The binder covers a patch of β-sheet, and the loops around it, on a YdhG-like domain-containing protein from Bacillota. The strands present histidine, tyrosine and glutamine side chains, while the loops add another tyrosine and several lysines.

Target sequence: MSPIEEYIKNAPKNQQEMLNSMYYLLKNELCDANEKISYGMPTFYLDENIVHFAGMKNHLGFYPTPGPIAEFSIQLKDYKTSKGAIQFPYDQKLPEDLIKSIITFRKQEILNGKSSD

The starting design is a helical minibinder of 71 residues: MSEAERELREQLSKARTLQDLQENTASTREVMVWLAHDAAGELGLDLSDEELREIVAEVGRAARAEYERRQ

The predicted pose of the binder on its target:
Amino acid sequence: MSPIEEYIKNAPKNQQEMLNSMYYLLKNELCDANEKISYGMPTFYLDENIVHFAGMKNHLGFYPTPGPIAEFSIQLKDYKTSKGAIQFPYDQKLPEDLIKSIITFRKQEILNGKSSD
Amino acid sequence: MSEAERELREQLSKARTLQDLQENTASTREVMVWLAHDAAGELGLDLSDEELREIVAEVGRAARAEYERRQ
């Protein structure tokens, strides 16, 4: 069992559906990446961390770094964002196509050596 | 210190793992800042990026000191 699967199994029941949805979306989009728990949260990485996510009380927190958030600010206008973080409320469906676009952009960032702090 | 700020510091402290403390890079520290922004927003705290960075740094120093005392 991966450490991310264990994290999700131990999460509050009301969070598990969205956490699983995010996990399998990322696992498919980042099939070459490794999985770990970093900073107490699910993390996909290769040589460097690609993205993180976590179950917060009222939302799934998605942490693709600040670059993708700036790039997709128009498409993210209906979601609450902060530095490096996007909030996905548990009572809504994940915007899968938008998340895939963010992941594609983040992968290009890493390939171009433009990962930011 | 407010109850919300105490709760933020507790959440950040629980997020610091031994592996993360040993890695201690600029990019890995930024993840804590992102988590701090997200958690503070949920708690209704109106803290600046500078204030959140200071809290993250304080929590990190305390976590390292505790780890070293246990060695």

Every structure and every effect on binding described here is computed, not measured.

## Mutant 1: D20N and E42S

Binder D20 hydrogen-bonds to target S38 and the Y39 backbone, and binder E42 to target H59 and the backbone of K57 and N58. If D20N and E42S are introduced, binding is predicted to stay about the same. Those bonds vanish, but a new salt bridge from binder D49 to target K83 may compensate. The starting design stays.

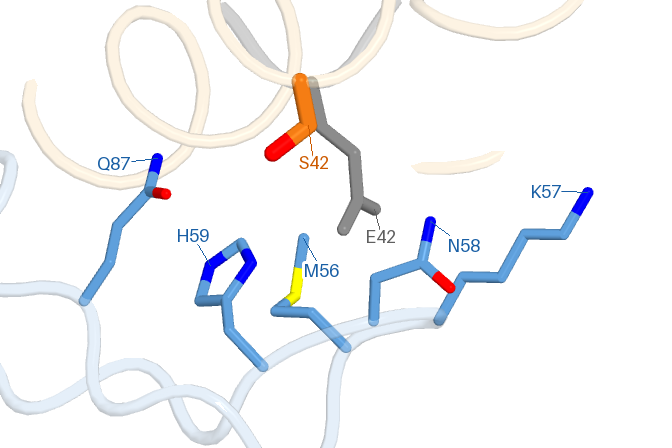
E42S near target K57, N58 and H59, with the old side chain gray, the new one orange and target residues blue. Dashes in these pictures mark polar contacts in a single prediction; the text goes by what most predictions agree on, which may be fewer bonds.

## Mutant 2: E3A and D38E

Binder E3 has no lasting target contact, whereas D38 hydrogen-bonds to target H59, Y63 and Q87. With E3A and D38E, predicted engagement fades. Glutamate keeps the bonds to H59 and Q87 but loses the one to Y63, suggesting that its extra carbon misplaces the carboxylate.

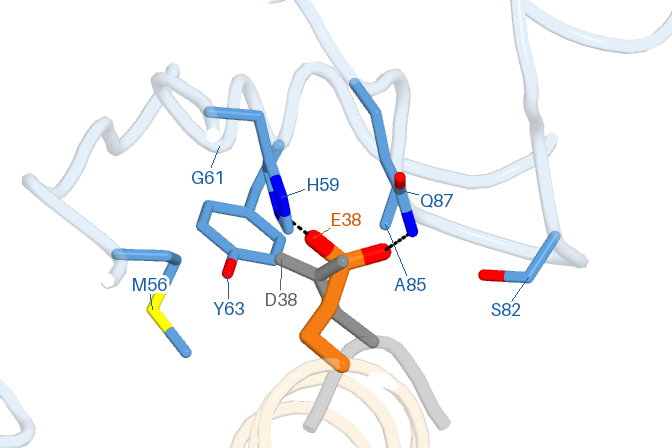
D38E among target H59, Y63 and Q87.

## Mutant 3: W34T and L35K

Binder W34 lies against target Y63, T65, P66, K83 and G84, and its neighbor L35 against target M56. What W34T and L35K do to modelled binding is weaken it. No reliable bound arrangement emerges, plausibly because both hydrophobic side chains give way to polar ones.

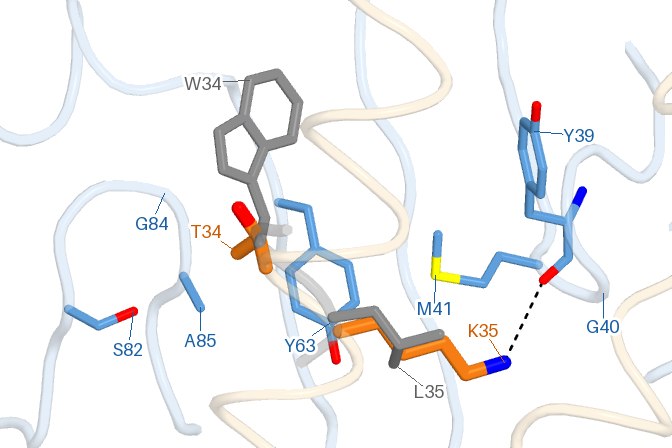
W34T and L35K, with target Y39, M41, Y63 and G84.

## Mutant 4: W34Y

This time binder W34, which spans target Y63, T65, P66, K83 and G84, changes alone. The prediction flags W34Y as an affinity gain, making it the best design so far. Tyrosine keeps T65, P66 and G84. Having fewer contacts does not explain the gain, though a smaller aromatic ring may sit more comfortably here.

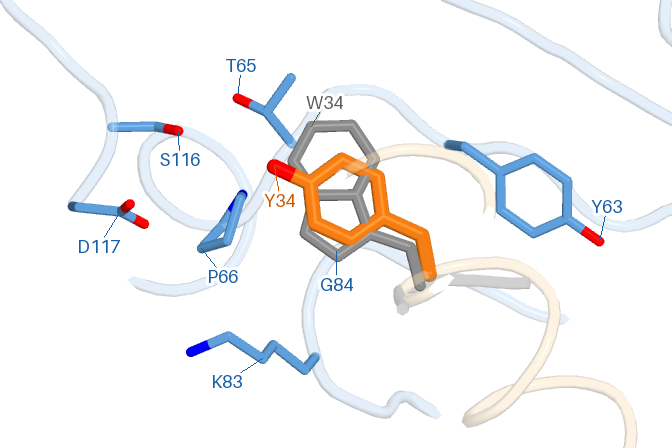
W34Y beside target T65, P66 and G84.

## Mutant 5: Q11L and D49N

Binder Q11 grazes target M56, and binder D49 rests against target K83. Following Q11L and D49N, predicted binding is sharply reduced. L11 still only grazes M56, N49 lets go of K83, and binder Y34, H37 and D38 lose some packing. Removing a negative charge beside a lysine may be the cause, but neither substitution is tested alone.

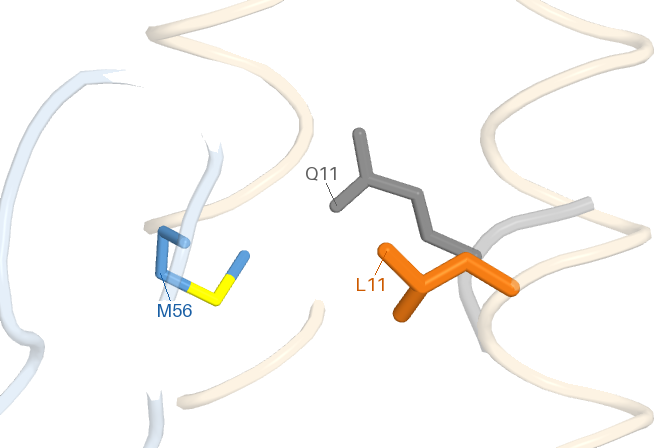
Q11L near target M56.

## Mutant 6: G41M and E54R

Neither G41 nor E54 of the binder keeps contact with the target. If G41M and E54R are introduced, binding is expected to improve, and both join the best design so far. Binder M41 reaches target K80, T81 and Q87, while R54 stays clear. The added packing is the likelier explanation, although the charge reversal could contribute.

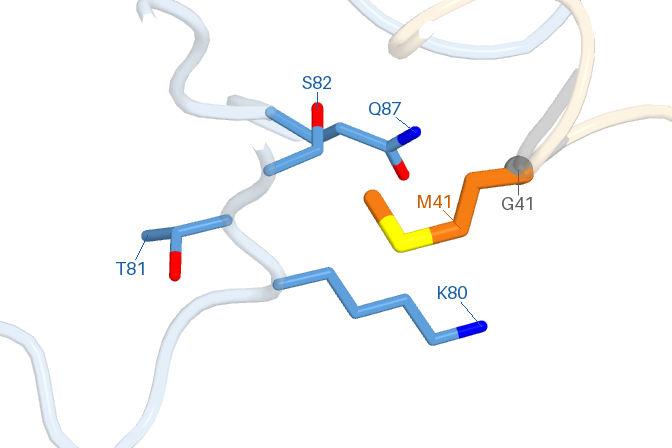
G41M with target K80, T81, S82 and Q87.

## Mutant 7: R16E and Y34E

Binder R16 brushes target Y39, and binder Y34 here meets target T65, P66, K83 and G84. The R16E and Y34E mutant's computed engagement weakens. E16 settles against Y39, but E34 touches only target Y63 and G84. A charged side chain is probably a poor substitute for a ring against threonine and proline.

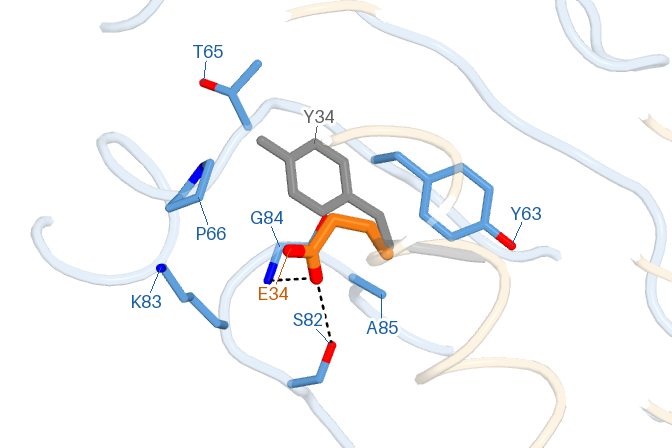
Y34E near target Y63, T65, P66 and G84.

## Mutant 8: H37Y and M41L

Binder H37 leans on target K83, and binder M41 on target K80, T81 and Q87. The predicted effect of H37Y and M41L is to weaken binding. L41 keeps the same partners and Y37 adds target S82 and G84, but binder E42 loses its hydrogen bonds to target N58 and H59. The new shapes may nudge the helix out of its polar contacts.

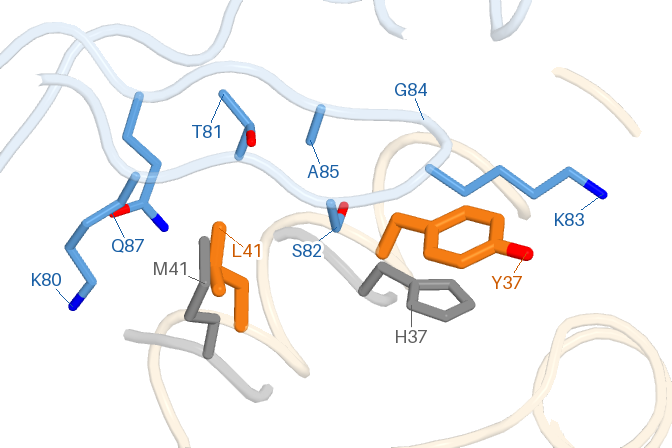
H37Y and M41L along target K80 to A85 and Q87.

## Mutant 9: E42D and R53K

Binder E42 hydrogen-bonds to target H59 and the N58 backbone, while binder R53 sits near the similarly charged target K83. E42D and R53K are flagged for a predicted affinity loss. D42 bonds to target H59 and Q87, K53 retains the like-charge pairing, and the backbone bond between binder A15 and target G40 disappears. The shorter acid may pull the binder into a less favorable position.

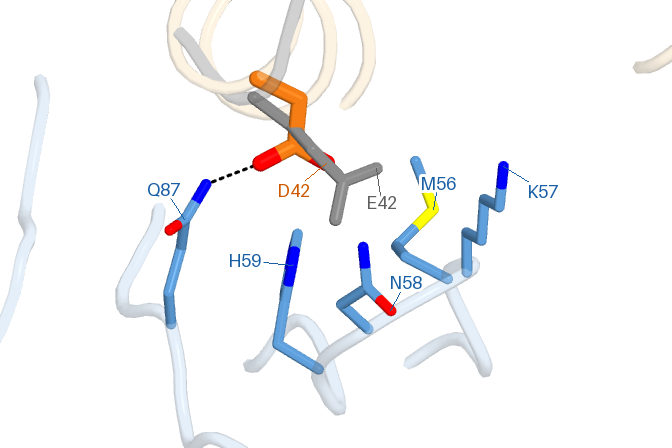
E42D near target N58, H59 and Q87.

## Mutant 10: D38E

Binder D38, hydrogen-bonded to target H59, Y63 and Q87, now changes by itself. Following D38E, modelled binding is greatly reduced, and the binder cannot be placed with confidence. Since the charge is unchanged, the site appears sensitive to side-chain length.

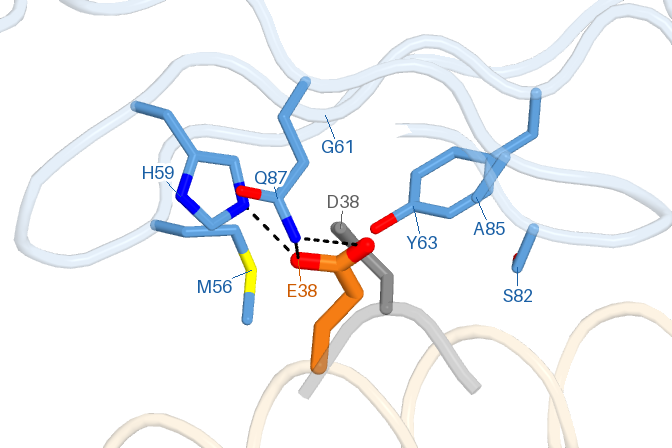
D38E with target H59, Y63, A85 and Q87.

## Mutant 11: T28V

Binder T28 sits against target Y39. If T28V is introduced, binding is predicted to weaken drastically, and no dependable complex is found. Valine is about threonine's size but replaces its hydroxyl with a methyl, which this spot may not accommodate.

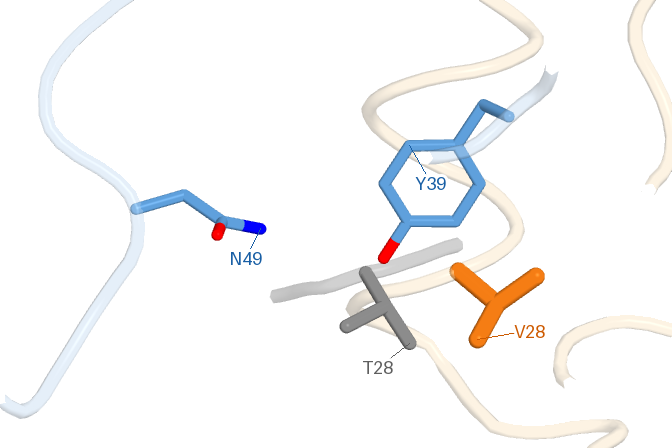
T28V near target Y39 and N49.

## Mutant 12: E10S and T28G

Binder E10 has no regular target partner, and T28 touches target Y39. With E10S and T28G, predicted engagement intensifies, and both enter the best design so far. S10 makes no lasting contact, but the G28 backbone hydrogen-bonds to Y39, and binder H37 picks up target S82. Removing the side chain may ease the tyrosine's approach, though E10S could share the credit.

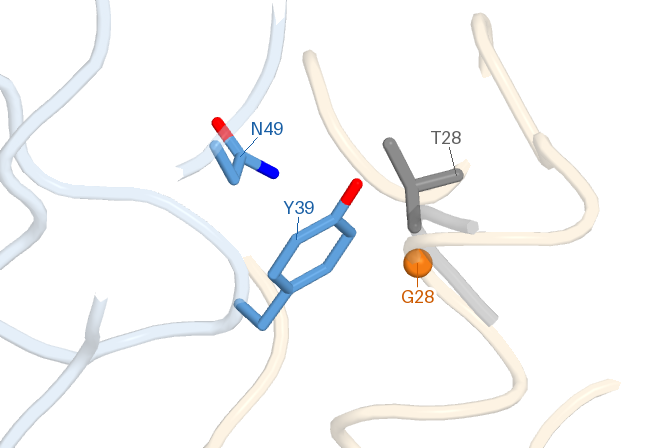
T28G near target Y39 and N49.

## Mutant 13: E3P and S27A

Binder E3 lies outside the interface, and S27 only skims target Y39. What E3P and S27A do to computed binding is leave it about as it is. Neither new residue holds a target contact, which suggests both positions are peripheral. Neither substitution is kept.

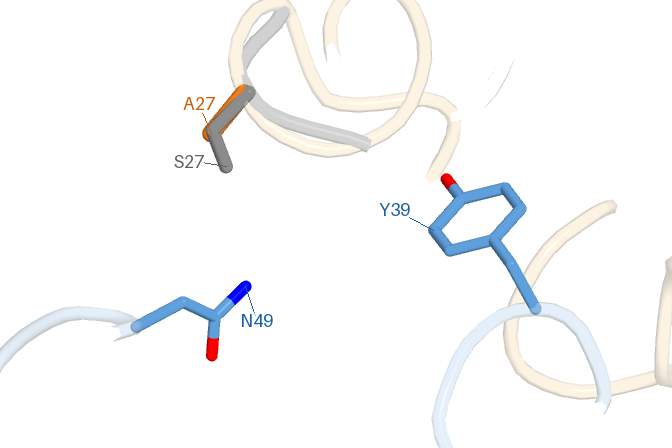
S27A near target Y39 and N49.

## Mutant 14: Y34F and M41R

Binder Y34 contacts target T65, P66 and G84, while binder M41 now lies against target K80 and S82. The prediction flags a large affinity loss for Y34F with M41R. F34 keeps the ring's contacts and adds target K83, and R41 touches K80 and bonds to the target T81 backbone. Repulsion between arginine and lysine, the missing hydroxyl, or both could be responsible.

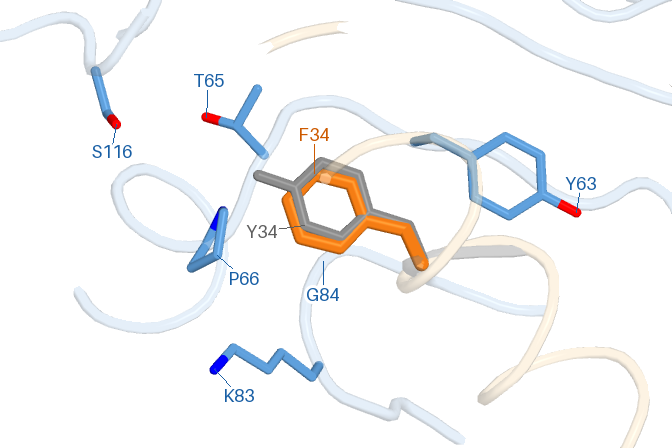
Y34F beside target T65, P66, K83 and G84.

## Mutant 15: A15L and Y34W

Binder A15 shares a backbone hydrogen bond with target G40, and binder Y34 covers target T65, P66 and G84. Following A15L and Y34W, predicted binding is reduced. These contacts survive and W34 adds target K83, which binder D49 loses. This fits the earlier preference for tyrosine, although leucine may also carry a cost.

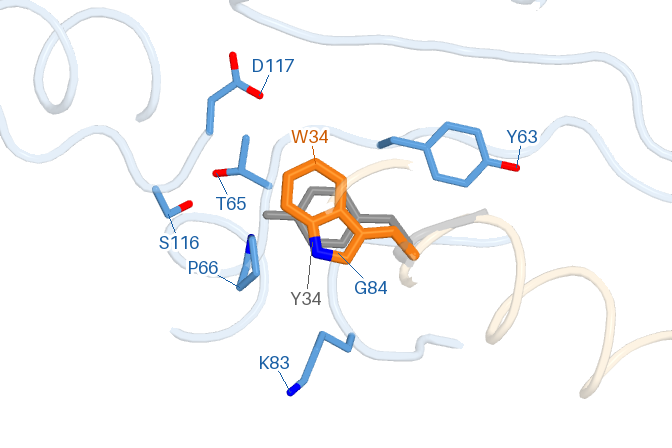
Y34W beside target T65, P66, K83 and G84.

## Mutant 16: A39F

Binder A39 just reaches target M56. If A39F is introduced, binding is expected to weaken. The ring presses against M56, while binder L35 loses its own contact with that methionine. The added bulk seems to displace useful packing.

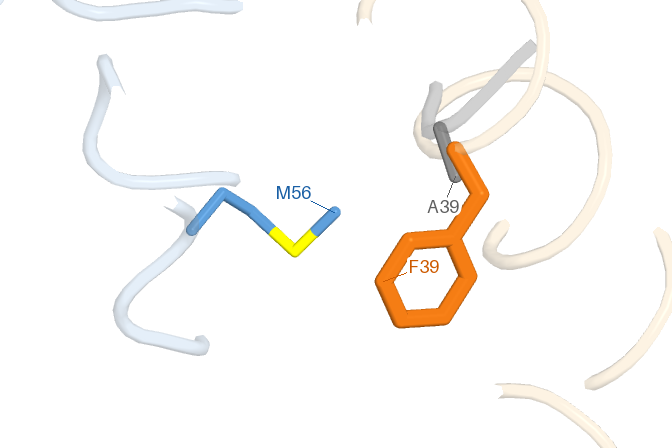
A39F next to target M56.

## Mutant 17: R16I and D38N

Binder R16 lightly touches target Y39, and binder D38 hydrogen-bonds to target H59, Y63 and Q87. With R16I and D38N, modelled engagement fades steeply. The binder shifts: I16 meets Y39, N38 touches only target M56, and binder Y34 leaves target T65, P66 and G84. Asparagine removes the charge and turns a hydrogen-bond acceptor into a donor, which probably undoes the network, though R16I may contribute.

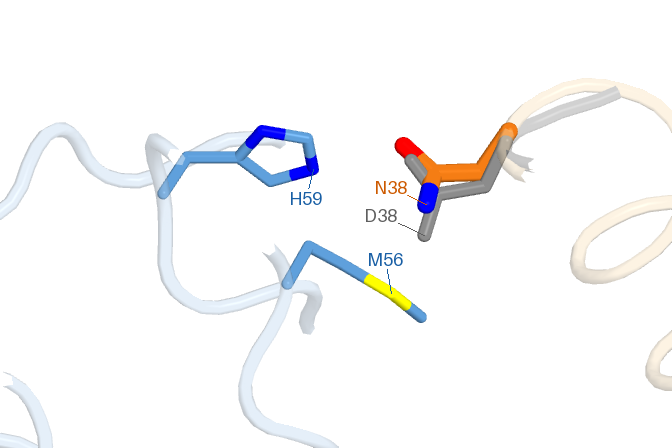
D38N near target M56 and H59, with the old binder laid onto the new pose.

## What this target wants

The best design overall comes from mutant 12. It carries E10S, T28G, W34Y, G41M and E54R, and is predicted to bind far better than the start, with a confidently modelled interface.

Final sequence: MSEAERELRSQLSKARTLQDLQENTASGREVMVYLAHDAAMELGLDLSDEELRRIVAEVGRAARAEYERRQ

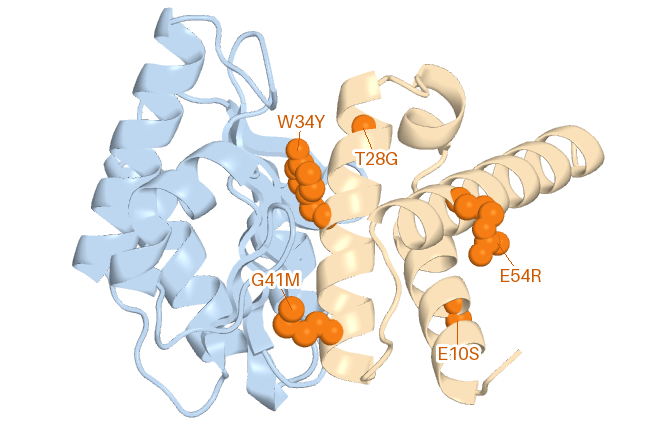
The final complex, with the target pale blue, the binder pale orange and side chains that differ from the start as orange spheres.

The binder's third helix carries most of the interface. The predictions favor aspartate at binder position 38, facing target H59, Y63 and Q87, and tyrosine at 34, against target T65, P66 and G84. On the evidence of paired substitutions, they also favor glycine at binder position 28, beside target Y39, and methionine at 41, along target K80 and S82. Binder V31 and L35 supply hydrophobic packing, supported by the A15 backbone bond to target G40, E42 at target N58 and H59, and H37 and D49 at target K83.

The predictions argue most directly against lengthening the binder's acid at 38, placing valine at 28 or crowding target M56 with a ring at 39. Less directly, they discourage neutralizing binder D38 or D49, removing the ring at 34, or setting an arginine beside target K80.